# A nanobody interface with a bacterial DUF4145 protein

The starting design was a nanobody (VHH) of 116 residues that could not be placed reliably on its target, a bacterial DUF4145 domain-containing protein. The target sequence may represent only one domain of that protein.

Target: MQGVMLGQLNTLKHDIENDLIFNLEKQTIGSVVADFLSLAKVSIEEKNKDVAAVLASAAIEDALKRYALLNGLEISEKKMDEVVNAIKSVGLLKGPQASLLSAYVKTRNKAFHAEWDNLETPEVKSLISFTEEFILKNLS

Starting design: QVQLQESGGGLVQPGGSLRLSCAASGDIRNFYLMGWYRQSPGKQRELVATIIYEYFIFHVYSVKGRFTISRENAKNAWYLQMNSLKPEDTGVYYCHAISRGYRNSWGQGTQVTVSS

Predicted structure:
């Protein structure tokens, strides 16, 4: 996953009606992450855990990269592990989120390696919830 | 309701190429995501590649570098270019989309057989 600048992002009224967990007045990338999480929840309801896992994994990776950038870390073209290590090494993550981050990075890696048989729906739901809390606490 | 139709499947030798097409009855600029799944014999249908919100492209690692998903808004279609095909790629390939209003759509499937 890459940190991607959106060329154009339309403010869509129907995005408010899609059970977005985040305030749509946040930065453009924050708005896209909220859309990914909404789609992930829909995908779980439609029994598409693989798509849900990809969406939630993209959301947490983008949220972590955004958090690193907002706090002045150099993370350009770094792998997810390197971004996580950079955030931890300067003490930007504390408490329960720091303790659980490695587990959710493993969940993301399962999705990207197509280890679908080792990736259960409750684990994907937990990743979605972790990502929501991370964004709310650190990017709001 | 959006209708999806796959084409381009077939029989191919290992190392060969195929291009799958998914034609949609609606304007794909209104889609939140579009993608390709495959179902190998005896396995569940699994995600292969997807385009999300026109800008985020994902391929599972086993096909990354060999398969390329793309879209063509003018034709209301998206594609899966499959190069360097392996017997493991054999299966039924389905196109999939989630459109505005969070409606799921699936194609009927197209058979891809990679036979040595």
């Amino acid at each position: 996953m890459q940190g991607v600048m959106l060329g154009q992002l339309n403010t869509l009224k129907h995005d408010i009606e899609n059970d977005l967990i985040f305030n749509l007045e946040k930065q453009t990338i924050g708005s896209v992450v909220a859309d990914f999480l909404s789609l992930a929840k829909v995908s779980i309801e439609e029994k598409n855990k693989d798509v849900a896992a990809v969406l939630a994994s993209a959301a947490i990776e983008d949220a972590l990269k955004r958090y690193a950038l907002l706090n002045g870390l150099e993370i350009s073209e770094k792998k997810m592990d390197e971004v996580v290590n950079a955030i931890k090494s300067v003490g930007l993550l504390k408490g329960p989120q720091a303790s659980l981050l490695s587990a959710y990075v493993k969940t993301r890696n399962k999705a990207f390696h197509a280890e679908w048989d080792n990736l259960e729906t409750p684990e994907v739901k937990s990743l979605i919830s972790f990502t929501e809390e991370f964004i709310l606490k650190n990017l709001s | 309701q959006v209708q999806l139709q796959e084409s381009g499947g077939g029989l191919v030798q290992p190392g060969g190429s195929l291009r799958l097409s998914c034609a949609a009855s609606g304007d794909i600029r209104n889609f939140y995501l579009m993608g390709w799944y495959r179902q190998s014999p005896g396995k569940q249908r699994e995600l292969v590649a997807t385009i999300i919100y026109e800008y985020f492209i994902f391929h599972v690692y086993s096909v990354k570098g060999r398969f390329t998903i793309s879209r063509e808004n003018a034709k209301n279609a998206w594609y899966l270019q499959m190069n360097s095909l392996k017997p493991e790629d054999t299966g039924v390939y389905y196109c999939h989309a989630i459109s505005r209003g969070y409606r799921n759509s699936w194609g009927q499937g197209t058979q891809v057989t990679v036979s040595s």

All structures and binding outcomes described here were estimated by computation, and none was measured. Residues are numbered sequentially along each chain, without an antibody numbering scheme. Each mutant was built from, and compared with, the best design up to that point, called the working design.

## The three CDR loops

The edit L33P, in CDR1, gave a worse predicted binder. Neither version had a dependable placement on the target, so contacts could not explain the result. Proline restricts the backbone and removes a hydrogen-bond donor, which may have been unsuitable in this loop.

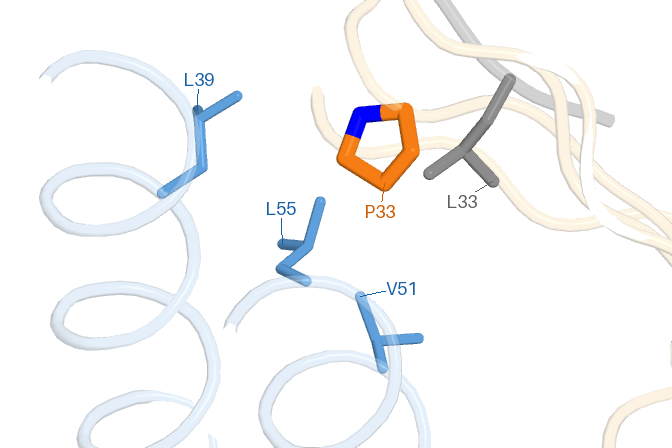
The L33P edit beside target L39, V51 and L55, with the old side chain in gray, the new one in orange and target residues in blue, as in all close-ups. Throughout, dashed lines are the polar contacts of just the one model drawn; only those that persist from model to model count as bonds in the text.

When Y55V in CDR2 and N104Y in CDR3 were applied together, binding was expected to weaken. The pair removed an aromatic ring from one loop and added one to another. The binder still lacked a credible position, and neither edit could be singled out.

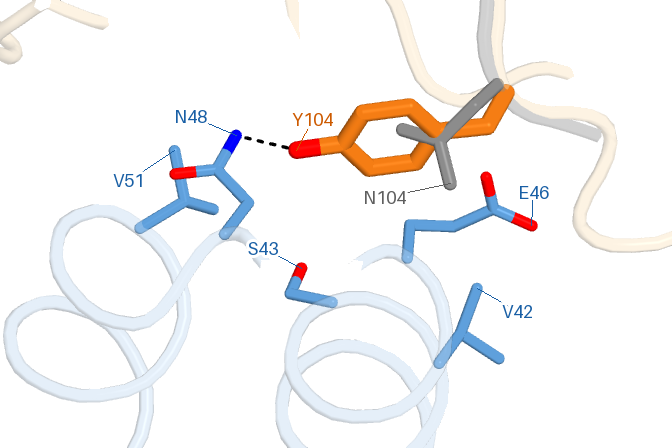
The N104Y edit near target V42, S43, E46, N48 and V51, with the old binder laid onto the new pose.

For F56W in CDR2 with N104S in CDR3, the prediction was far better binding. A defined interface now emerged on the target's helices. Binder W56 lay against target F36, V54 and A58, a hydrophobic patch well suited to a broad indole ring, while the hydroxyl of binder S104 formed a hydrogen bond with target E46. Both contacts were chemically reasonable, but the gain could not be divided between them. This mutant became the working design.

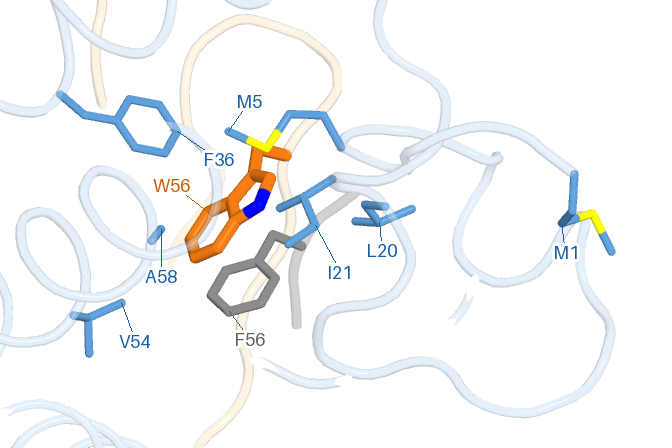
The F56W edit among target residues including L20, F36, V54 and A58.

The pair Y55W and Y102W, in CDR2 and CDR3, made a far worse predicted binder. Position 55 still touched target V32, and position 102 still covered target S38, L39 and V42, but the binder moved on the surface. The larger rings found no new partners, and one or both may have been too bulky for the existing fit.

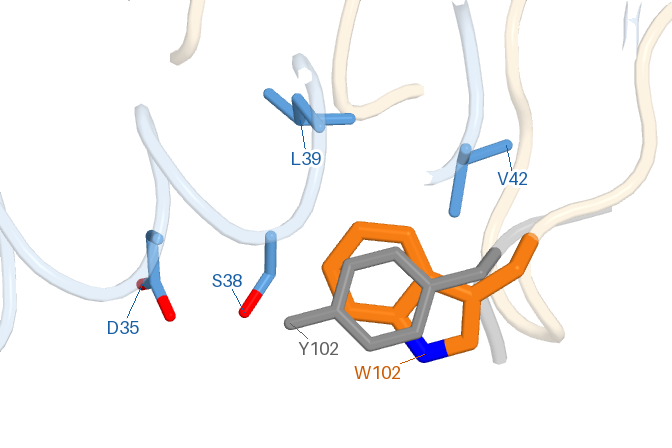
The Y102W edit beside target D35, S38, L39 and V42.

## Around target D35 and L39

With Y32K applied in CDR1, binding was predicted to strengthen. The tyrosine had rested against target L39. Lysine kept that contact and added a salt bridge to target D35, while binder Y53 lost its packing against the same aspartate. A lysine can lay its methylene groups along a leucine and present its charge to an acid one helical turn away, which probably explained the gain. K32 was carried forward.

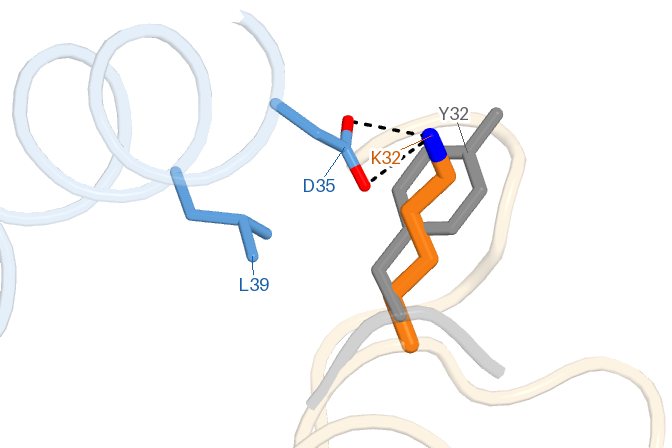
The Y32K edit beside target D35 and L39.

The verdict on I98V, in CDR3, was likely worse binding. Both side chains touched target L39, but the binder settled differently with valine. The loss of a methyl group may have loosened the fit against the leucine, although the unchanged partner offered no direct explanation.

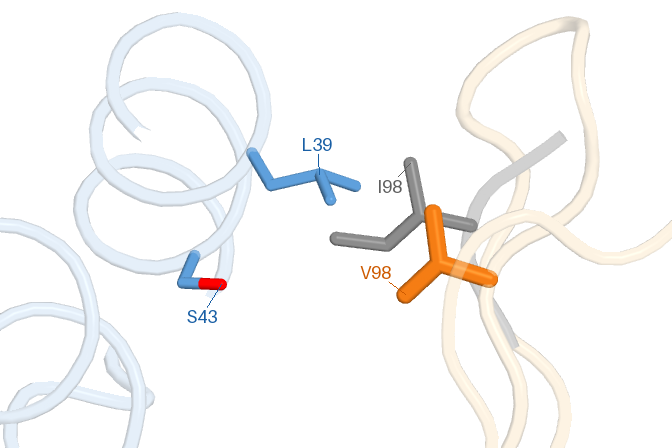
The I98V edit beside target L39 and S43.

## CDR2 and its hydrophobic partners

The CDR2 edit F58Y produced a worse binder in the model. Phenylalanine had nestled against target V54 and F112. Tyrosine kept F112, exchanged V54 for F36 and A58, and hydrogen-bonded to target E61, all within a different binding arrangement. The hydroxyl may have found its polar partner at the expense of a better overall fit, so a new hydrogen bond was no guarantee of improvement.

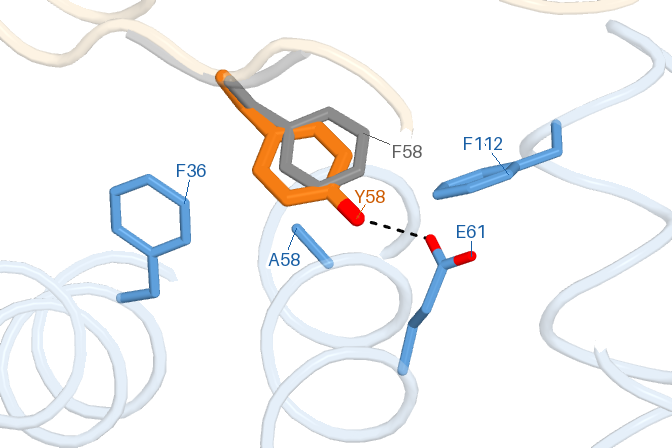
The F58Y edit near target F36, A58, E61 and F112, with the old binder laid onto the new pose.

When I52T and W56F were introduced into CDR2, binding was expected to weaken. Binder position 52 kept target F36 but lost L55. The return to phenylalanine at position 56 preserved contact with target F36 and A58, while giving up L20, V54 and a hydrogen bond to the backbone of target E17. Binder E54 also came against target V32 and close to the like charge of D35. Reduced hydrophobic coverage, a polar threonine beside F36 and charge repulsion were all plausible costs, and the double mutant did not separate them.

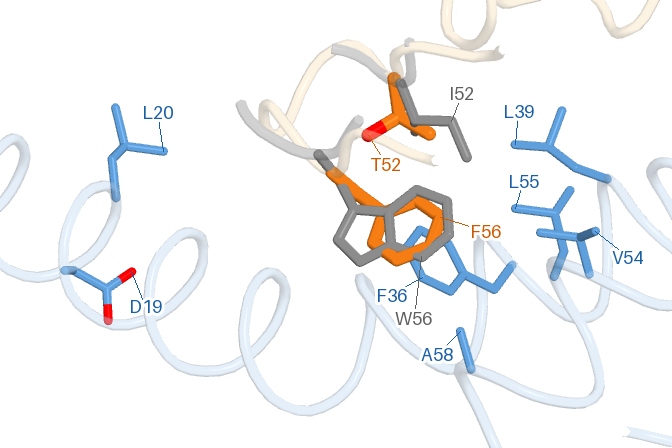
The W56F and I52T edits among target residues including L20, F36, V54, L55 and A58.

For T50E in CDR2 with Y102I in CDR3, the forecast was far worse binding, and the complex could no longer be modelled reliably. Binder T50 had only grazed target V51, whereas binder Y102 had spanned target S38, L39 and V42 and, in this working design, hydrogen-bonded to D35. Isoleucine could supply neither that bond nor a flat ring, and glutamate brought a charge to a position near a hydrophobic residue. Either edit might have been responsible.

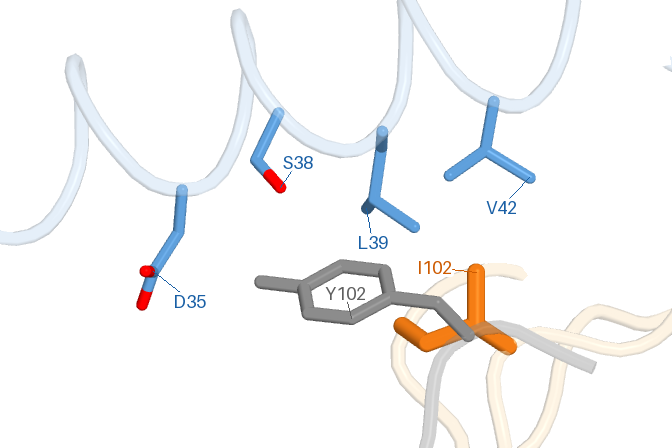
The Y102I edit beside target D35, S38, L39 and V42.

## The acidic residues D35 and E46 of the target

The edit K32R, in CDR1, yielded a worse predicted binder. Arginine kept the salt bridge to target D35 and the contact with L39, and both it and binder Y53 now pressed against D35. The contacts alone therefore did not account for the decline. Because the binder was also displaced, the broad guanidinium group may have fitted less easily than the compact amine of lysine.

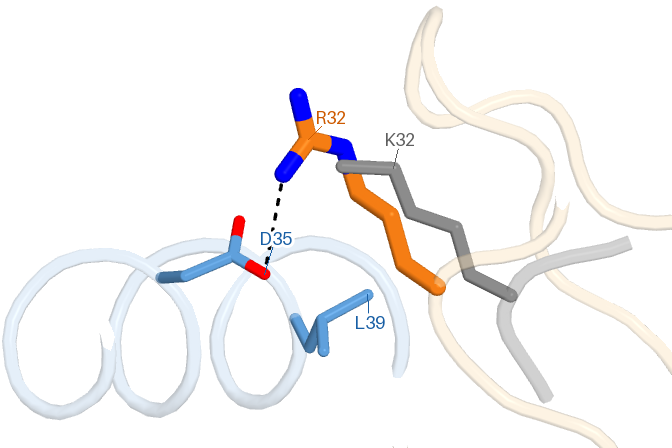
The K32R edit beside target D35 and L39.

When S104K was applied in CDR3, the modelled interaction weakened. Serine's hydrogen bond to target E46 was lost, and lysine lay along target V42 and E46 without forming a salt bridge. The binder repositioned, with its H96 and W106 hydrogen-bonding to that glutamate instead. A short donor apparently suited the spacing better than a long chain, even one of complementary charge.

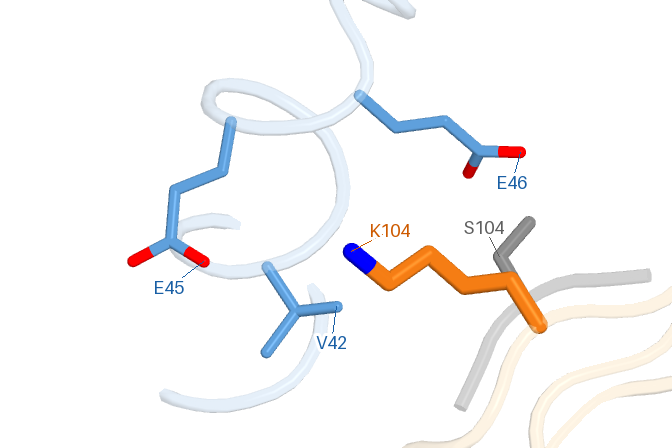
The S104K edit beside target V42, E45 and E46.

## The surface around target F36, L55 and F112

The prediction for L33P in CDR1 with I52V in CDR2 was far worse binding. Binder L33 had lightly touched target V51 and L55, and proline retained only V51. Binder V52 kept target F36 but no longer reached L55. As the binder moved, its Y37 lost a hydrogen bond and packing with target N48, and its I98 left target L39 for S43. New contacts from binder Y53 to target F36 and from binder H96 to target N48 did not compensate. Proline was the likelier cause, having already been unfavorable alone, although this mutant did not isolate it.

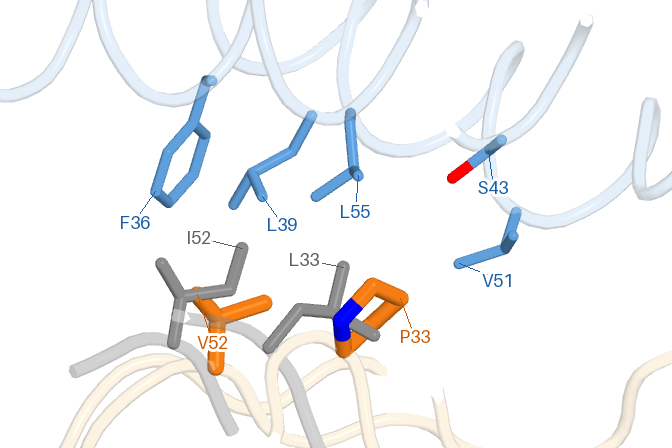
The I52V and L33P edits among target F36, L39, S43, V51 and L55.

The CDR2 edit Y53G left predicted binding about the same. The tyrosine had only brushed target D35, and glycine made no persistent contact, so the ring seemed to contribute little. The working design was retained without this edit.

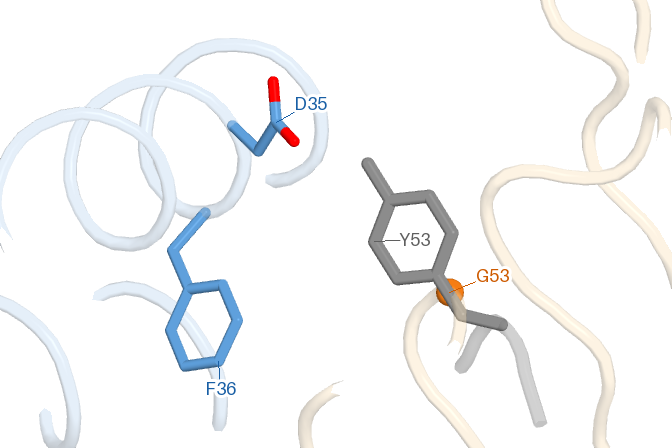
The Y53G edit near target D35 and F36.

When I52V and Y53G were applied together in CDR2, binding was expected to strengthen. Binder V52 held target F36 while relinquishing L55, and G53 again had no lasting partner. Since Y53G alone had been neutral, the gain pointed to valine, at least with glycine beside it. No new contact explained the result, though a smaller hydrophobic side chain next to a flexible residue may have let the loop seat more comfortably. Both edits entered the working design.

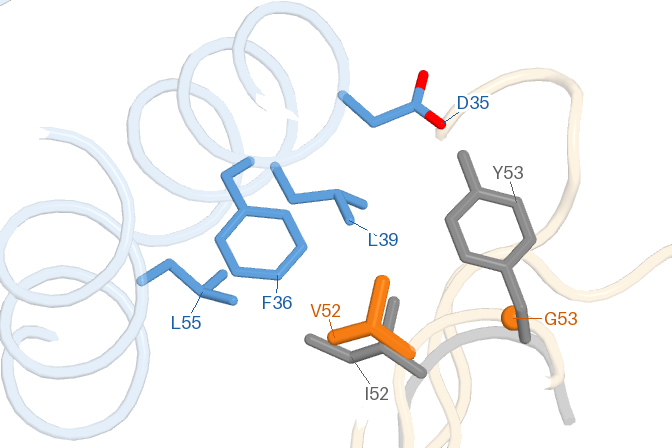
The I52V and Y53G edits near target D35, F36, L39 and L55.

For Y55L with F58M, both in CDR2, the outcome was likely far worse binding. Binder Y55 had rested on target V32 and F36, whereas leucine kept no stable contact. Methionine at position 58 preserved the phenylalanine's partners, target V54 and F112, and binder Y102 gained a hydrogen bond to target D35. The visible loss was thus at position 55, but a flexible methionine may also have been a poor substitute for a rigid ring.

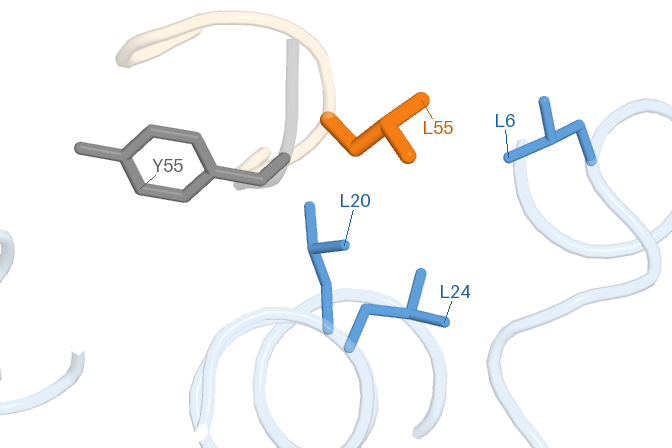
The Y55L edit near target L6, L20 and L24, with the old binder laid onto the new pose.

The CDR1 edit L33Y gave a far worse predicted binder. In the working design, leucine sat against target L39 and L55. Tyrosine kept L39 but traded L55 for V51, and the binder was displaced, so that its framework residue L47 lost both packing and a backbone hydrogen bond with target D50. Taken with the proline mutants, this suggested a site closely matched to leucine, where a change of shape could disturb contacts well beyond the loop.

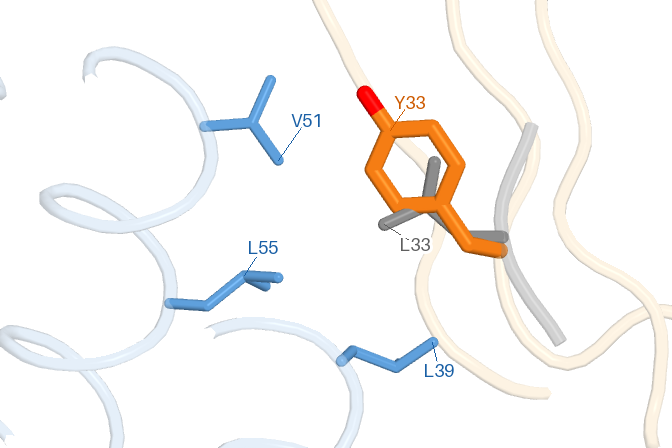
The L33Y edit beside target L39, V51 and L55.

With F58I in CDR2 and I98W in CDR3, binding was predicted to weaken greatly, and no trustworthy placement remained. The edits replaced the ring that had met target V54 and F112 with a branched chain, and put a much bulkier residue at the position that had met target L39. Lost packing, crowding or both could have been the cause.

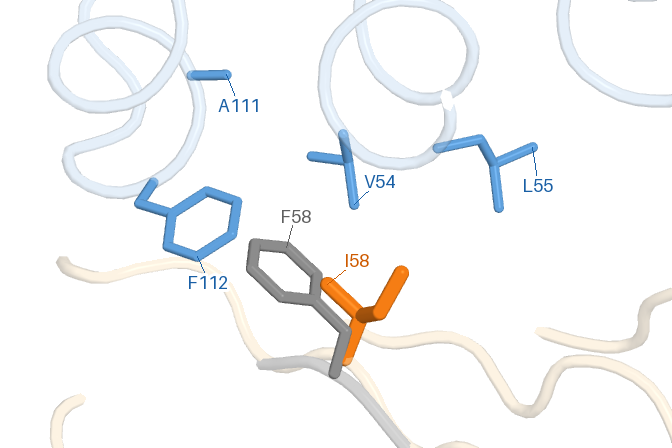
The F58I edit near target V54, L55, A111 and F112, with the mutant laid onto the earlier design's pose.

## The interface as a whole

The best design overall carried Y32K, I52V, Y53G, F56W and N104S. It was predicted to bind far better than the starting design, with a confidently modelled interface.

Final design: QVQLQESGGGLVQPGGSLRLSCAASGDIRNFKLMGWYRQSPGKQRELVATIVGEYWIFHVYSVKGRFTISRENAKNAWYLQMNSLKPEDTGVYYCHAISRGYRSSWGQGTQVTVSS

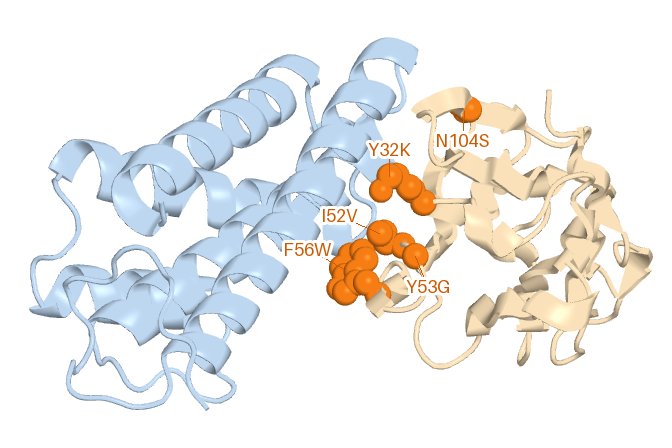
The final complex, with the target in pale blue, the binder in pale orange and the side chains that differ from the start as orange spheres.

The predictions favored a binder that covered the target's hydrophobic helical face with closely fitted side chains. In CDR2, this meant aromatic residues: Y55 against target V32 and F36, W56 against F36, V54 and A58, and F58 against V54 and F112. A small hydrophobic valine at binder position 52 also met target F36, alongside a glycine at position 53, where no side chain seemed necessary. Target L39 was best served by binder L33, which also reached target L55, together with binder I98 and Y102, the latter extending over target S38 and V42. The preferences at positions 55, 56 and 102 rested on paired edits and were correspondingly less certain.

Among polar contacts, the predictions favored lysine at binder position 32 for target D35 and the short serine at position 104 for target E46. The framework completed the interface, although it was never varied. Binder Y37 hydrogen-bonded to target N48, and binder E46 to target W116. Binder L47 met target D50, V51 and V54, binder V60 met target A114 and W116, and binder Y61 lay against target F112 and H113, with a backbone hydrogen bond to F112.

The predictions argued against proline or tyrosine at binder position 33, arginine at 32, tyrosine at 58, valine at 98 and lysine at 104. Every paired edit that replaced Y55, W56, F58 or Y102 also fared worse. Extra bulk, charge or hydrogen bonds were disfavored wherever they moved the binder from its seat across target F36, L39 and V54.